# Nanobody design against an Archaeoglobales nucleotidyltransferase domain

Target, the nucleotidyltransferase domain: MIYQPALSETKRAAIDEFVRELMKRYGERVKRVILFGSVARGDIHSESDIDVLIIGSLTLDDVIGISYPILLKYGELISPHIMSEEHYSMLKSRNSGFIKSVEREGIVLV

Starting nanobody, numbered sequentially like the target: EVQLVESGGGVVQPGGSLRLSCVASRITISGSSMAWYRQTPGNQRDWLATIITEGITNYADSVKGRFTVSRDNAKNTVYLQMNSLRPEDTALYYCRDLWNNYWGQGTLVTVSS

Backbone model:
């Protein structure tokens, strides 16, 4: 079995707290939360952002209210990308390269 | 060596239930998020359920209300309770340690009359 690099403890803690707070505050408005980008691919650097796709009826301000304290606490930047369920479905039906990449490589948390 | 070992698969009739187990060795899963996937031949692995470190659970729409993920940290084990099974649930089921990036070898579930 080939060992692959583990996600750092600070990134794990940041993601865990992010999902906890997001679902606590806005759970009824969250459809999916998917990690993508370098973290999802296992290509992790200490300076890498944590890219998240949030499908739901939220604003950027809603999410920054959670991600900013996490940045202060753990030094980990969660980089949110927010879209509605309708917008996600439309991009998927148009074969968006971004959506295809997320569906291929993403780690679904919610 | 680190291993995730799934068990509990088998043959069951439609409407039946199975409980899958995933036991970890050489790593502790209490500090990690765990997930279940399934795969049919010629297809990508499909996400089914995730359990976050604090016990928050999330499910794919296709299994929501029928499947329940849980964990027992003292036994270093994660479970998938599968109820109201359908023929389309026939697949090889895998557990995954998301933060340590390990996969199990899979356990086969066959739902047929």

Every structure and binding outcome here comes from computation, with no experimental measurement behind it.

## CDR2 and CDR3 at the target's C-terminal strand

The first candidate combines Thr50→Ile and Asn58→Ile in CDR2, and comes out far behind the starting design in the prediction. The original residues hydrogen-bond to the target's backbone, Thr50 at Val108 and Asn58 at Leu109. Isoleucine's side chain can do neither, and the mutant has no reliable pose. Leaving the strand's polar groups unpartnered is a plausible cause, though the two mutations cannot be separated.

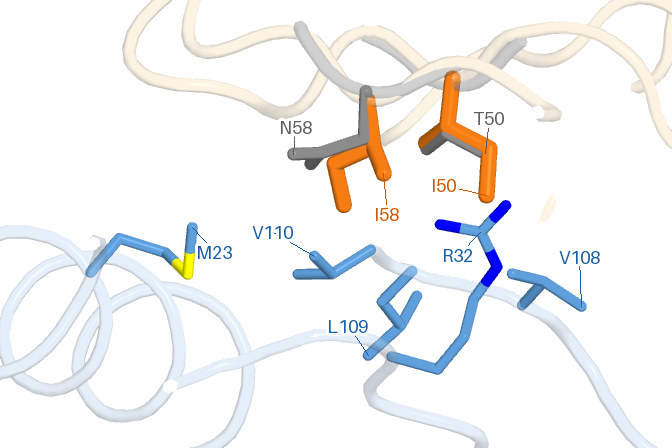
Thr50→Ile and Asn58→Ile, overlaid on the earlier pose near Val108, Leu109 and Val110, with old side chains gray, new ones orange and target residues blue. Only one of the repeated predictions is pictured each time, with dashes for its possible hydrogen bonds; the text goes by what most predictions agree on, which may be fewer bonds.

Leu98→Phe, in CDR3, also falls far behind in the prediction. Leucine rests against the target's Ile107, whereas the phenylalanine version cannot be placed with confidence. Both side chains are hydrophobic, so the site probably cares about shape, and a broad, rigid ring may not fit.

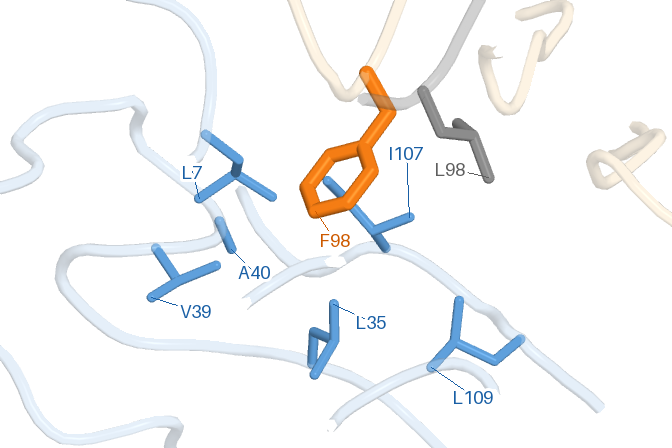
Leu98→Phe among the target's Leu7, Leu35, Ile107 and Leu109.

With Gly31→Ser in CDR1 and Leu98→Ser in CDR3, the candidate comes out far behind in the prediction. Gly31 only grazes the target's Arg12, while Leu98 supplies nonpolar contact with Ile107. No dependable pose remains. A small, polar serine would cover Ile107 poorly, although the CDR1 mutation may contribute too.

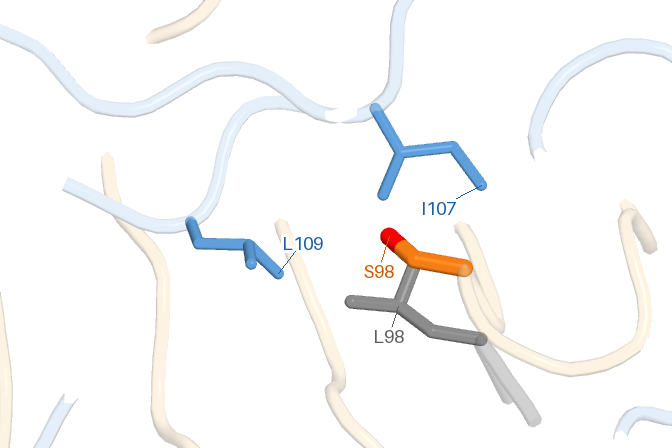
Leu98→Ser beside the target's Ile107 and Leu109.

The prediction puts Thr50→Val in CDR2, paired with Arg96→Ile in CDR3, far behind. Valine has threonine's shape but lacks the hydroxyl for bonding to the target's Val108 backbone. Arg96 has only marginal contact with the target's Ile107, yet could help shape its own loop. The resulting pose is too uncertain to show which loss matters.

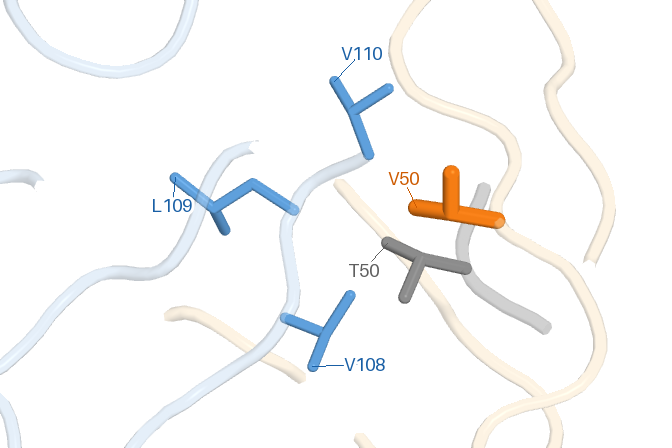
Thr50→Val next to the target's Val108, Leu109 and Val110.

## CDR3 and its neighbours near the target's N-terminus

Asn100→Lys with Tyr102→Ile, both in CDR3, comes out behind in the prediction. Asn100 hydrogen-bonds to the target's Arg12, but lysine merely brushes Gln4, Pro5 and Ala6. Tyr102 lies against the target's Tyr3, and isoleucine finds no lasting contact. A positive side chain is a poor partner for arginine, and the loss of aromatic packing may add to the cost.

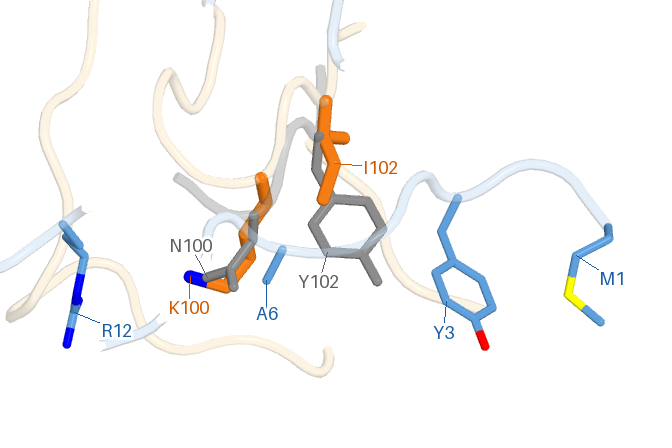
Asn100→Lys and Tyr102→Ile with the target's Tyr3, Ala6 and Arg12.

Next, Tyr59→Asn in CDR2 and Arg96→Tyr in CDR3 together land far behind in the prediction. Tyr59 bonds to the target's Arg32 through its backbone, which asparagine could do as well, and Arg96 hardly reaches Ile107. Those contacts do not explain why the mutant lacks a credible pose.

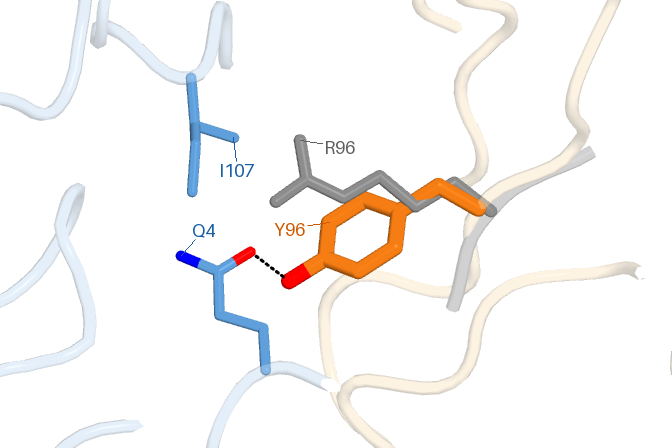
Arg96→Tyr near the target's Gln4 and Ile107.

For Asn101→Ser in CDR3, the prediction places the candidate behind. A glancing contact with the target's Gln4 becomes an equally faint one with Gly42, and the neighbouring binder residue Asn100 loses its hydrogen bond to Arg12. The effect may be indirect, through the loop's conformation.

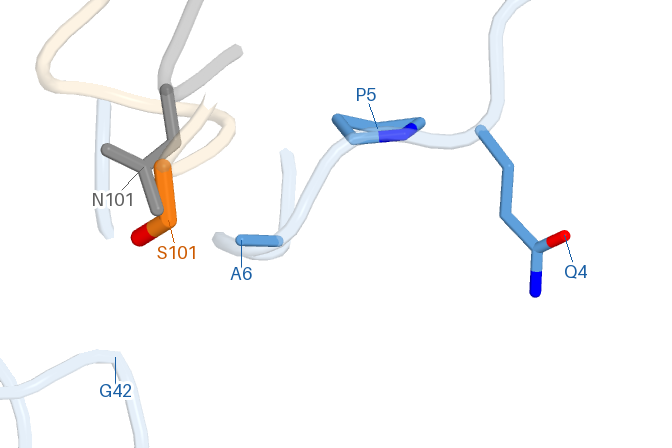
Asn101→Ser with the target's Gln4, Pro5, Ala6 and Gly42.

Gly31→Trp, in CDR1, comes out about level in the prediction and is not kept. Where glycine just touches the target's Arg12, tryptophan hydrogen-bonds to it through the backbone, while the binder's Asn100 gives up its bond to that arginine. This looks like an exchange of partners, with the large ring adding no packing.

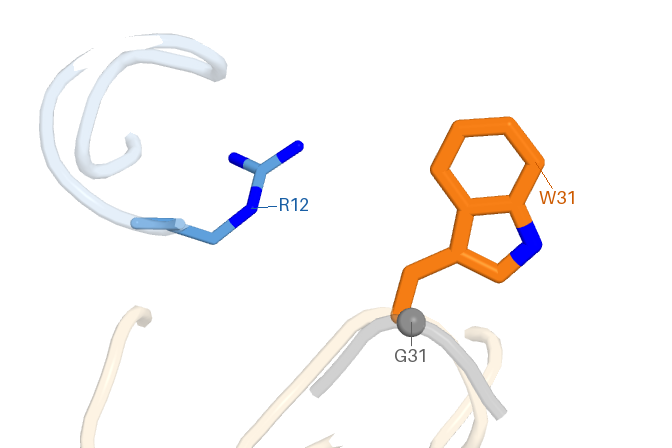
Gly31→Trp beside the target's Arg12.

## CDR2 between helix and strand

Thr50→Tyr plus Glu54→Val, both in CDR2, finishes far behind in the prediction. Thr50 sits close against the target's Val108 and Leu109, and Glu54 leans on Arg20 in the helix. The mutant settles into no trustworthy pose. Tyrosine carries its hydroxyl much farther out than threonine and may crowd the strand, but valine's share is unknown.

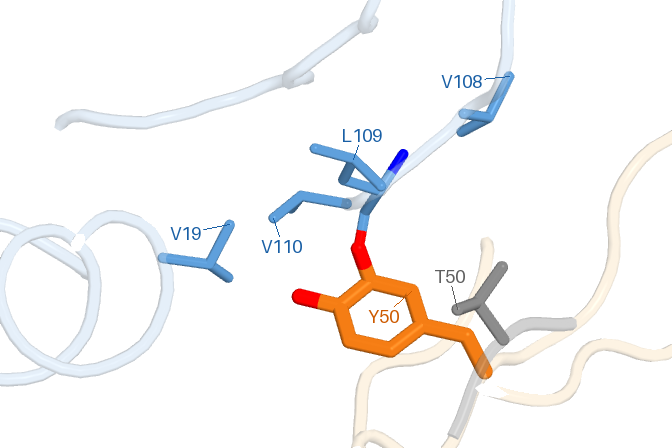
Thr50→Tyr among the target's Val19, Val108, Leu109 and Val110.

Tyr59→Phe, in CDR2, comes out ahead in the prediction and becomes the working design. The mutation removes a hydroxyl and keeps the ring. Tyrosine's backbone hydrogen bond to the target's Arg32 gives way to a faint touch, so the contacts do not account for the gain.

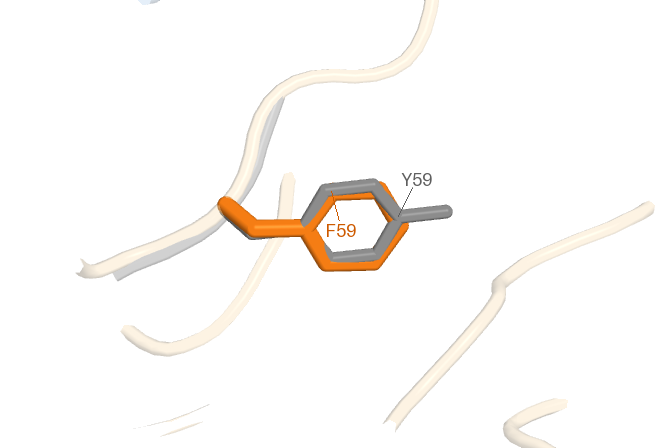
Tyr59→Phe, with no target residue near enough to be drawn.

Against this working design, Thr53→Asn in CDR2 roughly ties in the prediction and is set aside. Threonine hydrogen-bonds to the target's Asp16, which asparagine scarcely reaches. Meanwhile the framework's Asp61 regains a salt bridge with the target's Arg32, seen earlier in the starting design, perhaps offsetting the loss.

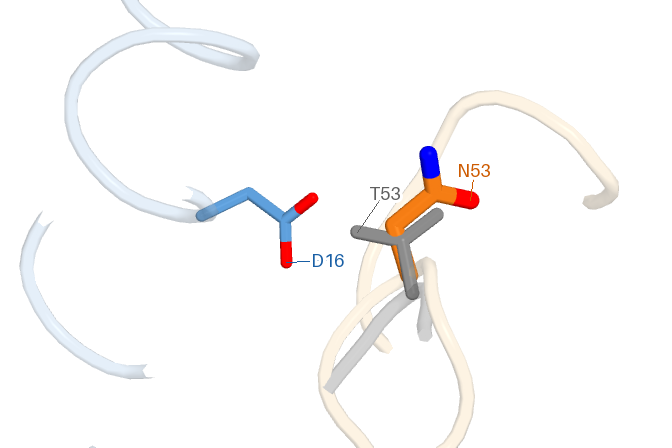
Thr53→Asn next to the target's Asp16.

Two CDR2 mutations, Glu54→Ser and Asn58→Tyr, move ahead in the prediction, and both enter the working design. Serine largely gives up glutamate's contact with the target's Arg20. Tyrosine loses asparagine's bond to the Leu109 backbone but extends its packing from Val110 to Val19 and Met23, while the binder's Thr50 picks up a bond to that backbone. Covering this hydrophobic patch between helix and strand is a likely benefit, though neither mutation is tested alone.

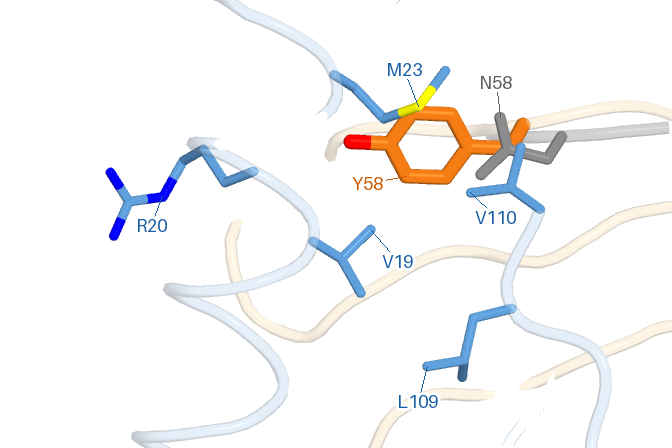
Asn58→Tyr against the target's Val19, Met23, Leu109 and Val110.

## CDR1 and CDR2 around Arg12 and Asp16

Gly31→Asp in CDR1 is neither ahead nor behind in the prediction, so glycine stays. By now Gly31 has a backbone hydrogen bond to the target's Arg12, and aspartate keeps it without forming a salt bridge. The binder's Arg26 gains packing and a backbone bond with Tyr3, and Thr53 a backbone bond to Asp16. However, Trp99 and Asn100 in CDR3 lose their bonds to the target's Leu7 and Arg12, and the changes seem to cancel.

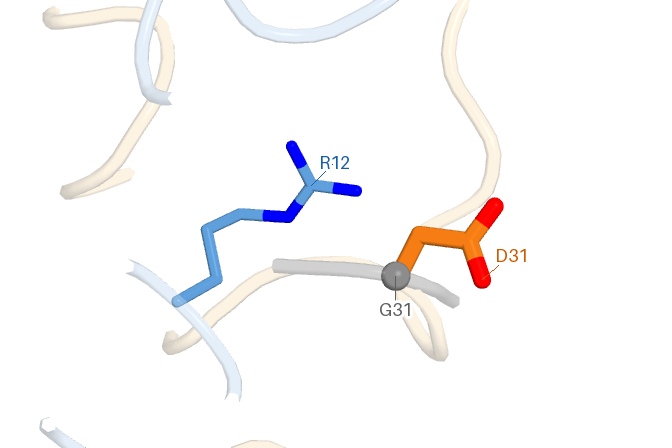
Gly31→Asp beside the target's Arg12.

Ser33→Gln, also in CDR1, drops far behind in the prediction. Serine hydrogen-bonds to the target's Asp16, and with glutamine the binder has no convincing placement. Glutamine can also donate hydrogen bonds, so its extra length is the likelier problem.

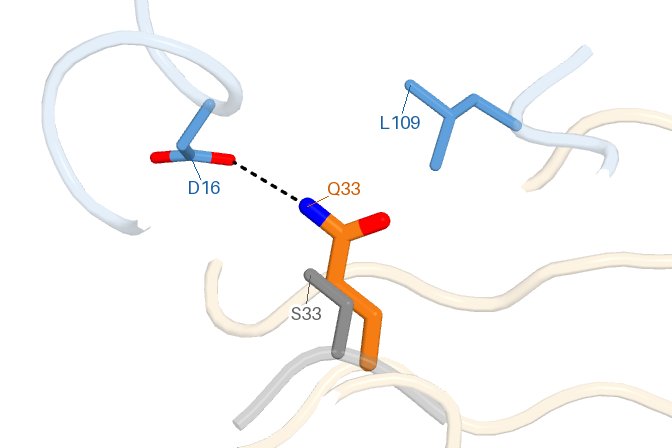
Ser33→Gln near the target's Asp16 and Leu109.

The CDR2 pair Thr50→Ala and Ile56→Arg comes out far behind in the prediction, with an uncertain pose. Alanine cannot make Thr50's bonds to the target's backbone at Val108 and Leu109. Arginine puts a positive charge where Ile56 rests on the target's Arg20. Lost hydrogen bonds, repulsion or both could be responsible.

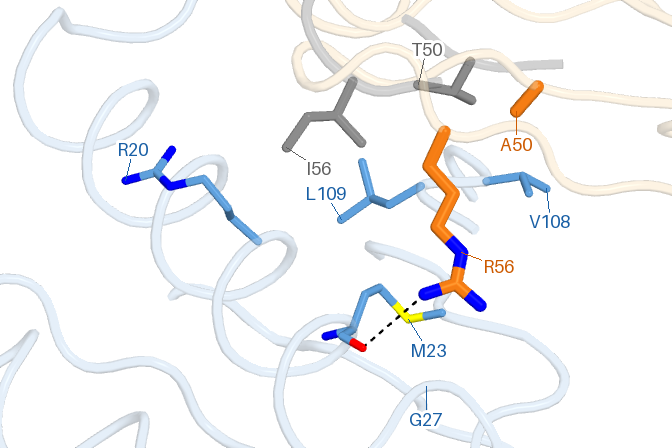
Thr50→Ala and Ile56→Arg with the target's Arg20, Met23, Val108 and Leu109.

With Thr53→Tyr in CDR2, the candidate trails in the prediction. The hydrogen bond to the target's Asp16 is replaced by ring contact with Arg12 and Asp16, and the binder's Trp99 and Asn100 lose their bonds to Leu7 and Arg12. Gly31→Asp loses those CDR3 bonds at no net cost, so they are an incomplete explanation. Since asparagine is tolerated at 53, bulk against this charged surface may be the difficulty.

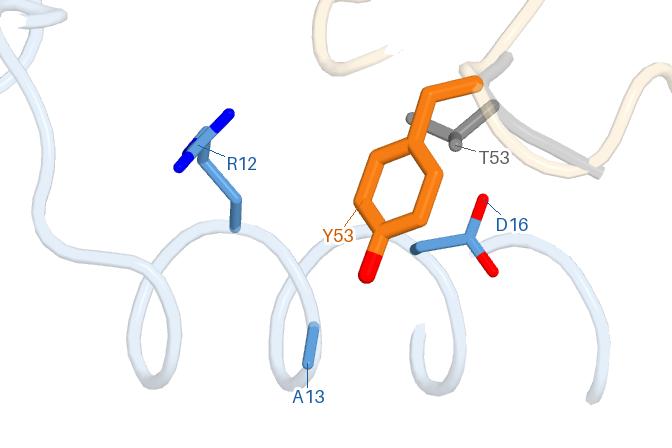
Thr53→Tyr over the target's Arg12, Ala13 and Asp16.

## The CDRs across the helix and strand faces

Combining Ile56→Ser in CDR2 with Leu98→Arg in CDR3 leaves the candidate far behind in the prediction. Ile56 lies on the target's Arg20 and Leu98 on Ile107, and no reliable pose survives their replacement. Both mutations remove nonpolar surface, and arginine would probably bring a charge into hydrophobic surroundings.

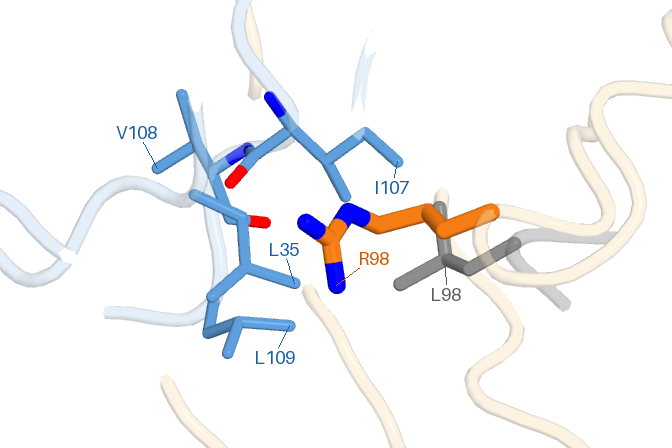
Leu98→Arg, overlaid on the earlier pose among the target's Leu35, Ile107, Val108 and Leu109.

Ile56→Phe and Tyr58→Ser, in CDR2, come out ahead in the prediction and are carried forward. Position 56 leaves the target's Arg20 and takes over Tyr58's packing on Val19, Met23 and Val110. Ser58 still touches Val110 and bonds to the Leu109 backbone, as Thr50 gives up its own bond there. Elsewhere in the binder, Ile52 gains contact with Leu109, Phe59 and Asp61 engage the target's Arg32, and Trp47 loses Val110. The pair appears to divide the work, with a ring covering the patch and a small polar residue meeting the strand.

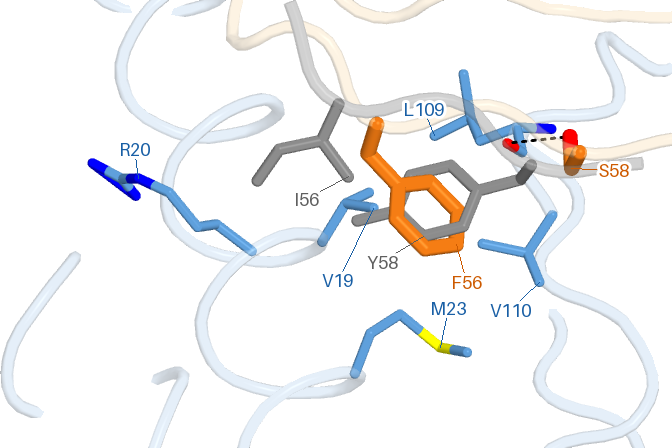
Ile56→Phe and Tyr58→Ser against the target's Val19, Met23, Leu109 and Val110.

The prediction puts Ser32→Arg, in CDR1, far behind. Serine only skims the target's Arg12, and arginine brings a like charge close to it. The binder's Gly31 loses its bond to Arg12, and Ile52 and Ser54 lose their contacts with Asp16. Ile52 gains Val19 and Thr53 bonds to Asp16, evidently without compensating. Repulsion probably displaces the loops.

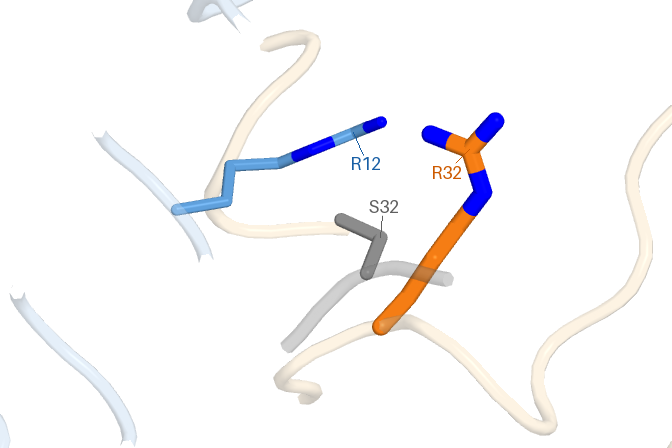
Ser32→Arg beside the target's Arg12.

## What this target wants from a binder

The best design overall carries Glu54→Ser, Ile56→Phe, Asn58→Ser and Tyr59→Phe, all in CDR2. It comes out far ahead of the start in the prediction, with a confidently modelled interface.

Its sequence: EVQLVESGGGVVQPGGSLRLSCVASRITISGSSMAWYRQTPGNQRDWLATIITSGFTSFADSVKGRFTVSRDNAKNTVYLQMNSLRPEDTALYYCRDLWNNYWGQGTLVTVSS

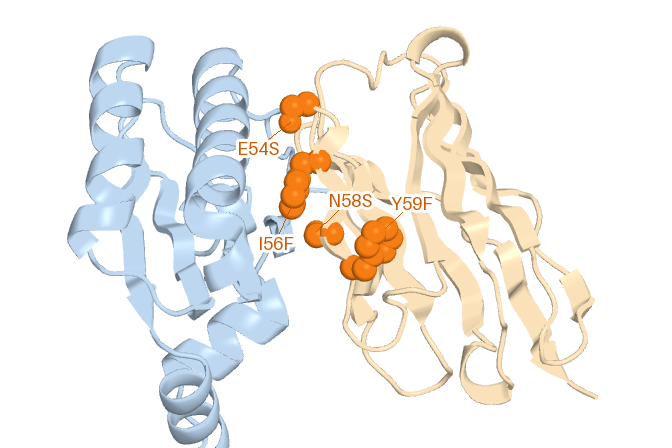
The final complex, with the target pale blue, the binder pale orange and side chains that differ from the start as orange spheres.

The predictions favor an aromatic ring on the target's Val19, Met23 and Val110, best supplied by binder Phe56. Along the C-terminal strand they favor small hydrogen-bonding residues, Thr50 for the Val108 backbone and Ser58 for Leu109. Every candidate replacing Thr50 falls far behind, though each carries a second mutation. Phenylalanine is preferred to tyrosine at 59, for unclear reasons.

In CDR3, the predictions favor keeping Leu98 against Ile107, along with Asn100 near Arg12 and Asn101 near Gln4. Trp99 reaches the target's Leu7, Arg12, Ile15, Leu35, Ile107 and Leu109. It looks like the main anchor, but is never mutated. Also untested are Ile52 on Leu109, the framework's Trp47 on Arg32 and Val108, and Asp61, which forms salt bridges with the target's Lys31 and Arg32.

Near the target's Asp16, small polar residues at binder positions 33, 53 and 54 fit the modelled interface, while position 31 tolerates very different side chains without gain. The predictions argue against positive charge near Arg12, a longer side chain at 33, and an aromatic ring at 53 or 98.